User: The target is an HPr domain-containing protein from Planctomycetales, possibly just one domain of it: METGNQPKATRAVEVKNPQGLHLRPGEAFARTASEFKSTIEVISGDRRVDGKSLLDIATLGASQGTQLEIEAHGPDAEVAVEVLAKIVETTSVDELTKEP

The starting binder is a nanobody, numbered sequentially along its chain: QVQLQESGGGLVQAGDSLRLSCAASGRTSSILTVGWFRQAPGKEREFVAGIYWYGGIAHYADFVKGRFTISRDNVKNTVYLQMNSLKPEDTAVYYCAAKSFIPGSSTGESEKYWGQGTQVTVSS

In silico complex, binder last:
Amino acid sequence: METGNQPKATRAVEVKNPQGLHLRPGEAFARTASEFKSTIEVISGDRRVDGKSLLDIATLGASQGTQLEIEAHGPDAEVAVEVLAKIVETTSVDELTKEP
Amino acid sequence: QVQLQESGGGLVQAGDSLRLSCAASGRTSSILTVGWFRQAPGKEREFVAGIYWYGGIAHYADFVKGRFTISRDNVKNTVYLQMNSLKPEDTAVYYCAAKSFIPGSSTGESEKYWGQGTQVTVSS
């Protein structure tokens, strides 16, 4: 039984980054997740890890093509899952250099 | 939507520093990236520096590494470009630009926003 009205958001994503969530993409994910007030979890099959923990994300080691679920609970949950989904799907420094 | 307002430009001498500001307002929670671009007279607009709104990961054009620093103030929704050791070649109009996601959109498309620009002039 859910005991409160705290916002919850979930987003299913496929890892599309050729590097997966290794090293730099994993660091980007964890650093970005840490800026949100919501709790963040990443689910891969039966594994559920803390999305704000660089170690947990690194040990998850999701490669390109892996299906993940991002789950957030808290006041910024919807923004958090949207932003983090972008990192899983499209994060690259090239996004910074191109004119919008 | 998102509005961007640059400030901090001016006339300085070679070797001086300036700090440009890009204040964001409106639906700032959906911003993904903010970048600084510049355009000198008769030249194409070129990338200077960019930063992810969340996480703060930054990247710089090769020509400005070591002299410029991009940063974000989490409280003021403002992105800064600290420009040190300015050269006459840095004379240009500097623009900030943002990409934002569209909440709830299934397409993954981003909206794009530009500021009006701020003039930086570096005399020798």

Where do they meet?

Expert: The nanobody's CDR loops lie against target helices bearing Glu35, Val83, Lys86 and Leu96, while its framework meets the target's tail, Lys98 to Pro100. Every structure and binding effect here comes from a computer prediction, with nothing measured.

User: Binder Tyr52, in CDR2, rests on target Leu96 and hydrogen-bonds to the Ser92 backbone. Does Tyr52Val strengthen binding?

Expert: No, predicted binding matches the starting design, which remains the working design. Valine only grazes target Thr32, Val93 and Thr97. Binder Phe47 loses contacts and Lys99 its salt bridge, but Thr33 gains a hydrogen bond to the target's Leu96 backbone, which may help compensate.

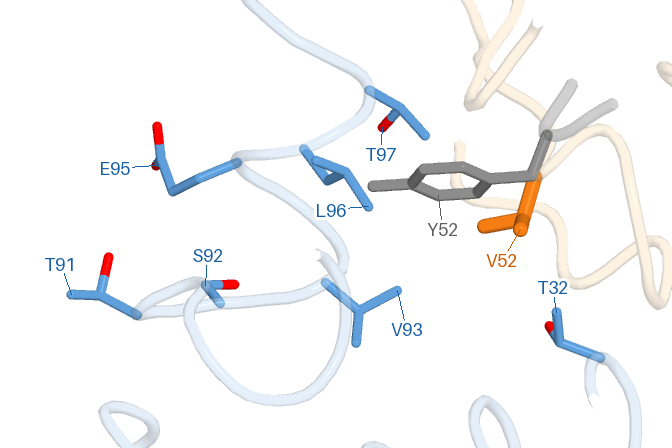
Tyr52Val near target Ser92, Val93 and Leu96, with the old side chain gray, the new one orange and target residues blue. In every panel, a dashed line is a polar contact in that particular model; the text goes by what most predictions agree on, which may be fewer bonds.

User: Binder Gly55, in CDR2, hydrogen-bonds through its backbone to target Glu35, and Lys112, in CDR3, touches target Pro100. Say we introduce Gly55His and Lys112Arg. Gain, loss or no real change?

Expert: A large predicted loss. The mutant has no reliable placement on the target, and this pair alone cannot show which mutation is responsible.

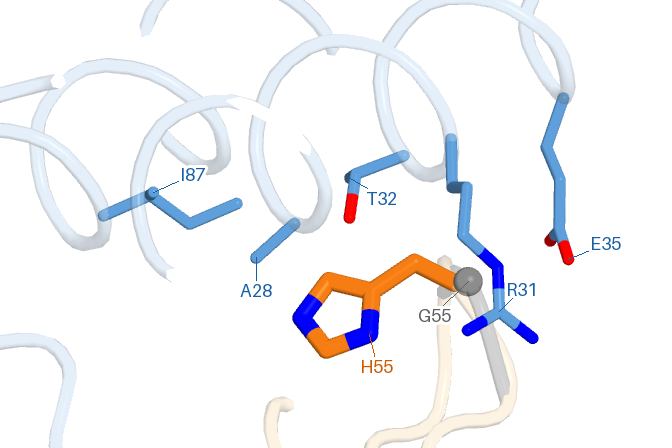
Gly55His laid onto the earlier design's pose, near target Arg31, Thr32 and Glu35.

User: Rate Gly55Arg, at that same glycine beside target Glu35.

Expert: Very harmful, by prediction. Arginine could in principle pair with glutamate, yet no convincing complex emerges. The backbone may sit too close to the helix to leave room for it.

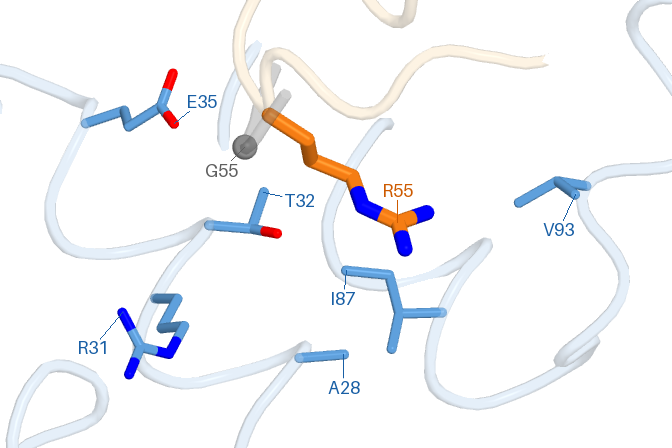
Gly55Arg near target Arg31, Thr32 and Glu35.

User: Binder Tyr54, in CDR2, lies against target Phe36 and Val83. Gain, loss or no change from Tyr54Glu?

Expert: A large computed loss, with the binding arrangement left uncertain. Glutamate would bring negative charge to a hydrophobic patch next to target Glu35, so repulsion is a plausible cause.

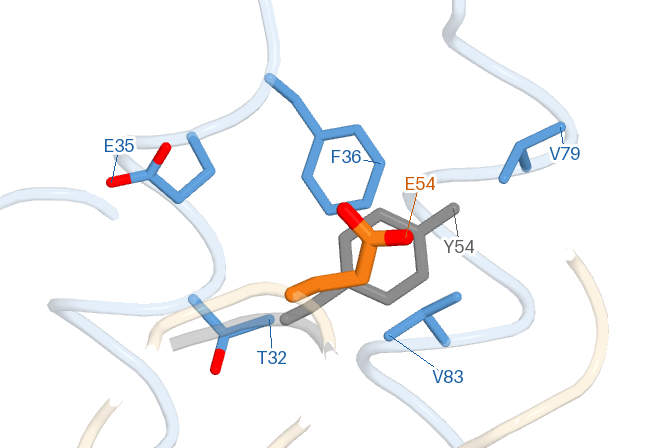
Tyr54Glu near target Glu35, Phe36 and Val83.

User: What follows from Gly55His alone, at the backbone contact with target Glu35?

Expert: Decline, and the predicted drop is steep. Again the nanobody finds no dependable position. Histidine here is therefore enough to account for the earlier double mutant's result.

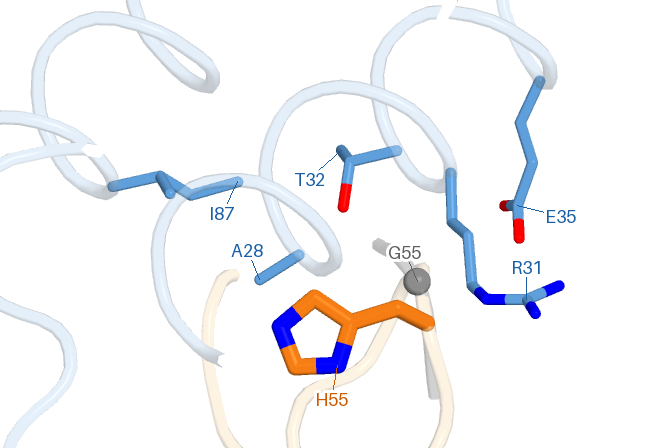
Gly55His near target Ala28, Arg31 and Glu35.

User: Does Tyr52Asn, replacing the ring by target Ser92 and Leu96, improve on the working design?

Expert: No, modelled binding is about equal. Asparagine just brushes target Leu96 and Thr97, and binder Arg45 loses its salt bridge to target Glu99. With valine also tolerated, the tyrosine seems dispensable.

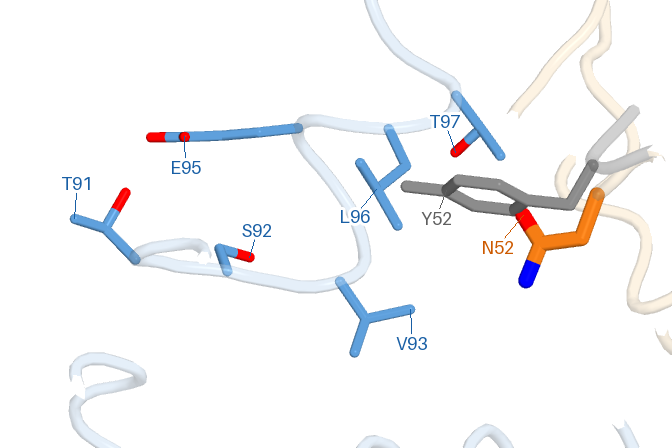
Tyr52Asn near target Ser92, Leu96 and Thr97.

User: Binder Tyr54 contacts target Phe36 and Val83, and Ala97, in CDR3, contacts Pro100. Suppose we make Tyr54Trp and Ala97Val. What happens?

Expert: No real change is predicted. Tryptophan keeps tyrosine's partners, as suits another aromatic ring, while valine makes no lasting target contact. Binder Tyr52 gains a hydrogen bond to the target's Val93 backbone and Arg45 loses its salt bridge, so small effects may cancel.

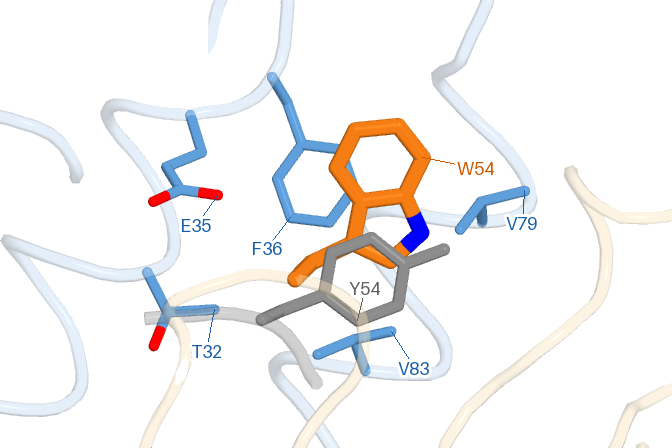
Tyr54Trp near target Phe36, Val79 and Val83.

User: How would you rate Gly55Phe, where the binder's backbone meets target Glu35?

Expert: Strongly harmful, the prediction says, and it yields no trustworthy complex. Histidine, arginine and phenylalanine differ chemically but are all large, suggesting crowding or a loop shape that needs glycine.

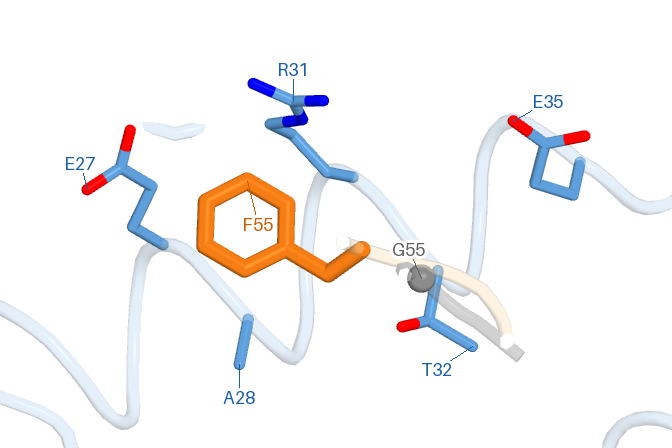
Gly55Phe near target Ala28, Arg31 and Glu35.

User: Binder Thr33, in CDR1, touches target Leu96, and Phe101, in CDR3, covers Val79, Glu82 and Val83. Gain, loss or no change from Thr33Asp with Phe101Asp?

Expert: A large predicted loss, without a well-defined docking position. Both mutations put negative charge against hydrophobic surface with glutamates nearby. Either or both could be responsible.

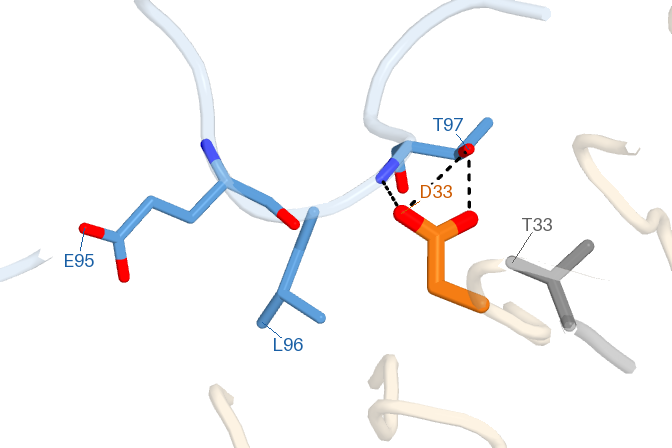
Thr33Asp near target Glu95, Leu96 and Thr97.

User: Binder Tyr54 sits on target Phe36 and Val83, and Lys112 on Pro100. What is the effect of Tyr54Lys with Lys112Arg?

Expert: None, as modelled. Lys54 lies against target Glu35 and Phe36, while Arg112 touches Glu99 and hydrogen-bonds to the Lys98 backbone. Unless Arg112 masks a cost, position 54 needs no ring, and glutamate's problem was probably its negative charge.

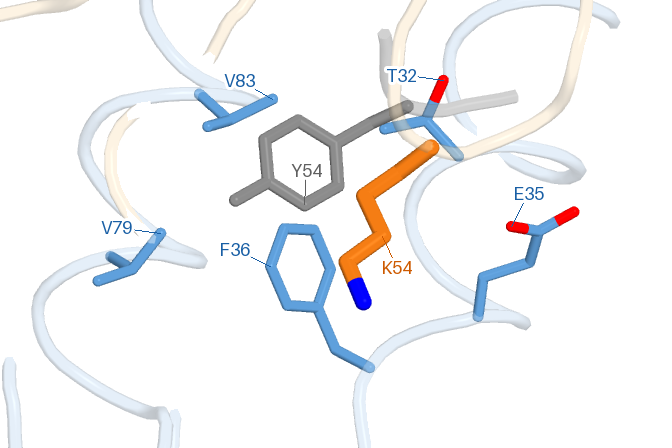
Tyr54Lys near target Glu35, Phe36 and Val83.

User: Binder Ser106, in CDR3, has no consistent target contact. Does Ser106Gly bring stronger binding?

Expert: Yes, stronger binding is predicted, and this mutant becomes the working design. Gly106 skims target Arg11 and Glu82, and binder Tyr52 gains contact with Glu95. These small changes hardly explain the gain, though glycine may let the loop settle more comfortably.

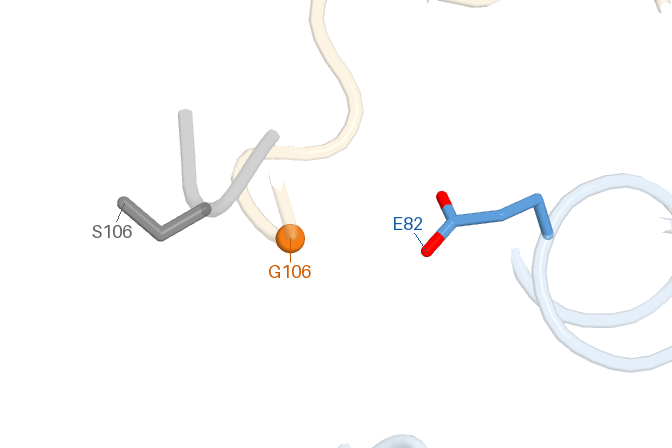
Ser106Gly near target Glu82, with the old binder laid onto the new pose.

User: Binder Lys99, in CDR3, forms a salt bridge with target Glu95, hydrogen-bonds to its backbone and touches Pro100. Say we put in Lys99Arg. Gain, loss or no real change?

Expert: No real change in predicted binding, so lysine stays. Arginine keeps the salt bridge and the Pro100 contact but loses the backbone bond. It also lies against target Lys98, where like charges may offset any benefit.

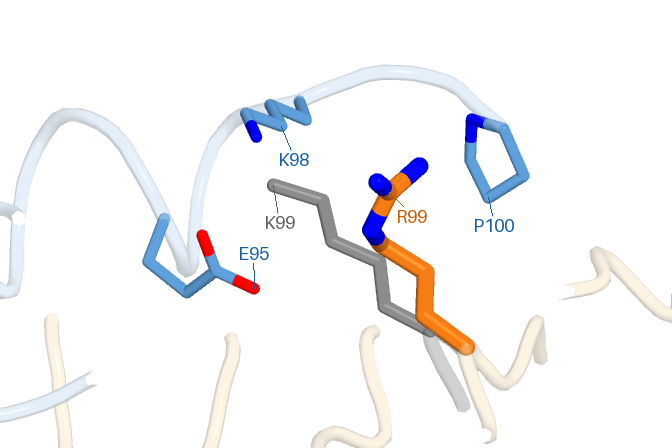
Lys99Arg near target Glu95, Lys98 and Pro100.

User: Binder Gly55 bonds to target Glu35, and Phe101 lies over Val79, Glu82 and Val83. Rate Gly55Phe with Phe101Tyr.

Expert: Very harmful, according to the prediction, with no credible bound arrangement. Gly55Phe alone was already a large setback, so this says little about tyrosine at 101.

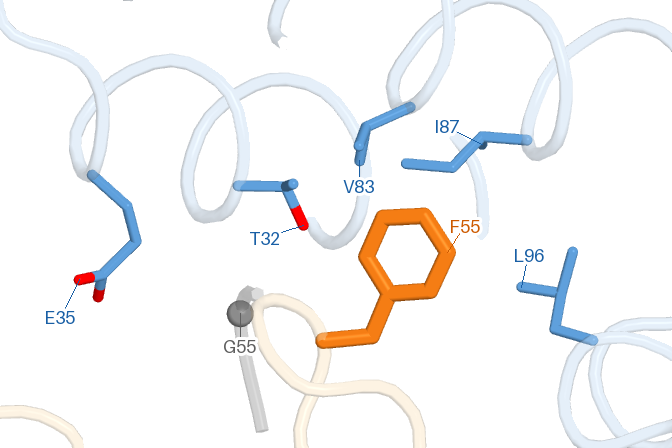
Gly55Phe near target Thr32, Glu35 and Ile87.

User: In the binder's CDR2, Ile57 contacts target Ala28 and Ala58 grazes Leu96. Gain, loss or no change from Ile57Thr with Ala58Thr?

Expert: A predicted gain, and both join Gly106 in the working design. Thr57 hydrogen-bonds to target Arg31, while Thr58 still only grazes Leu96. A hydroxyl plausibly suits the arginine's surroundings better than isoleucine does, but neither mutation is tested alone.

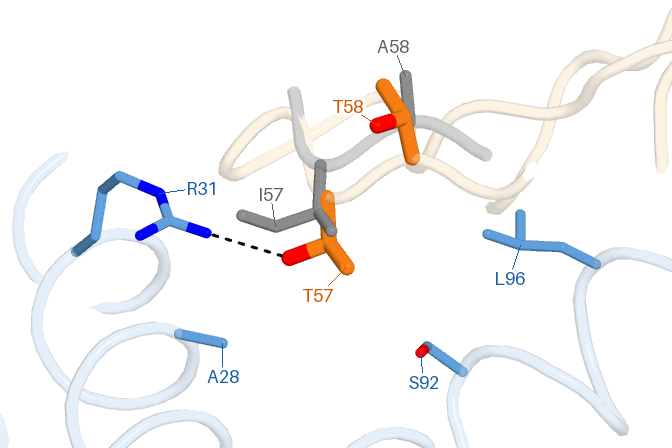
Ile57Thr and Ala58Thr near target Ala28, Arg31 and Leu96.

User: Binder Lys99 pairs with target Glu95, and Pro103, in CDR3, lightly touches Glu78. What comes of Lys99Arg with Pro103Lys?

Expert: Nothing, by prediction, so neither is kept. Arg99 again bridges to target Glu95 beside Lys98. Lys103 rests against Glu78 without forming a salt bridge, which may be why the opposite charges bring no evident benefit.

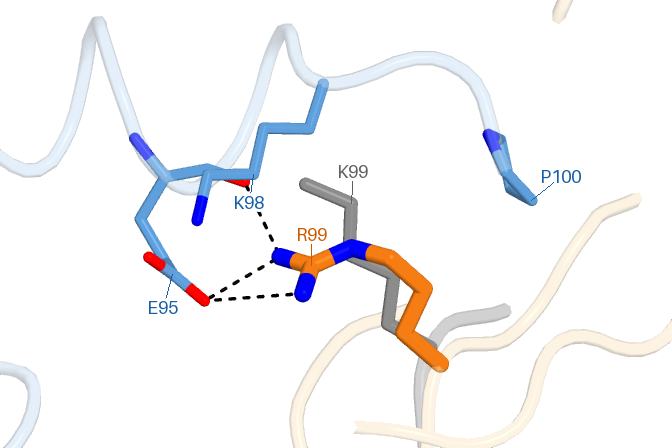
Lys99Arg near target Glu95, Lys98 and Pro100.

User: Binder Lys99 still pairs with target Glu95, while Ser110, in CDR3, makes no regular target contact. Does Lys99Arg with Ser110Thr outdo the working design?

Expert: Yes, predicted binding strengthens, and both are kept. Arg99 holds the salt bridge and backbone hydrogen bond to target Glu95, despite nearby Lys98. Thr110 has no stable target contact, and binder Phe101 trades Val79 for Lys86. Arginine gave no gain earlier, so threonine or the combination may matter, but the contacts leave the reason unclear.

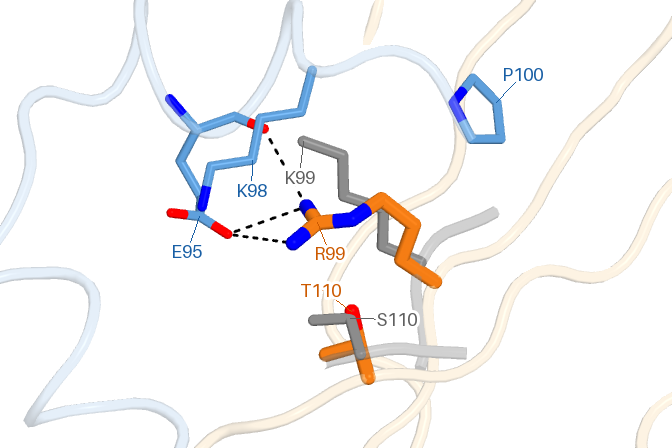
Lys99Arg and Ser110Thr, shown with target Glu95, Lys98 and Pro100.

User: Which design comes out best overall?

Expert: That mutant, carrying Ile57Thr, Ala58Thr, Lys99Arg, Ser106Gly and Ser110Thr. Its interface is modelled with confidence, and its predicted binding is far better than the starting design's. Its sequence is: QVQLQESGGGLVQAGDSLRLSCAASGRTSSILTVGWFRQAPGKEREFVAGIYWYGGTTHYADFVKGRFTISRDNVKNTVYLQMNSLKPEDTAVYYCAARSFIPGSGTGETEKYWGQGTQVTVSS

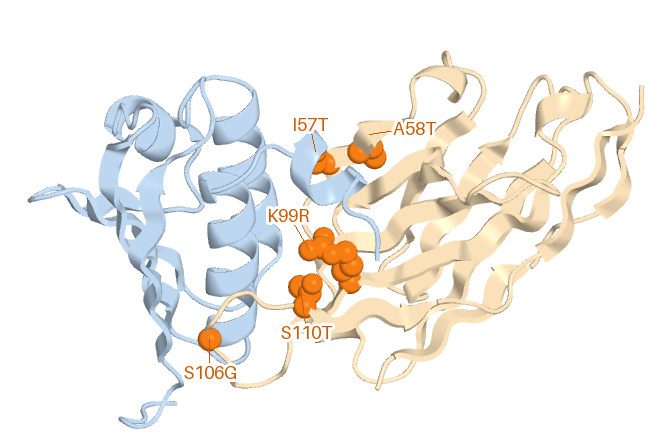
The whole final complex, with the target pale blue, the binder pale orange and side chains that differ from the start as orange spheres.

User: What does this target want from a binder?

Expert: The predictions favor glycine at binder position 55, its backbone bonding to target Arg31 and Glu35, with binder Arg72 also pairing with Glu35. They favor a positive side chain at 99 for target Glu95, and hydrophobic cover of target Val83 and Leu96, supplied here by binder Leu32, Phe47 and Phe101. Position 54, by target Phe36, accepts an aromatic ring or apparently lysine, and 52 tolerates smaller residues.

The gains come with glycine at 106, threonines at 57 and 58 with the former bonding to target Arg31, and Arg99 together with Thr110. The things to avoid are bulky side chains at 55, negative charge at 54, and aspartates at 33 and 101 together.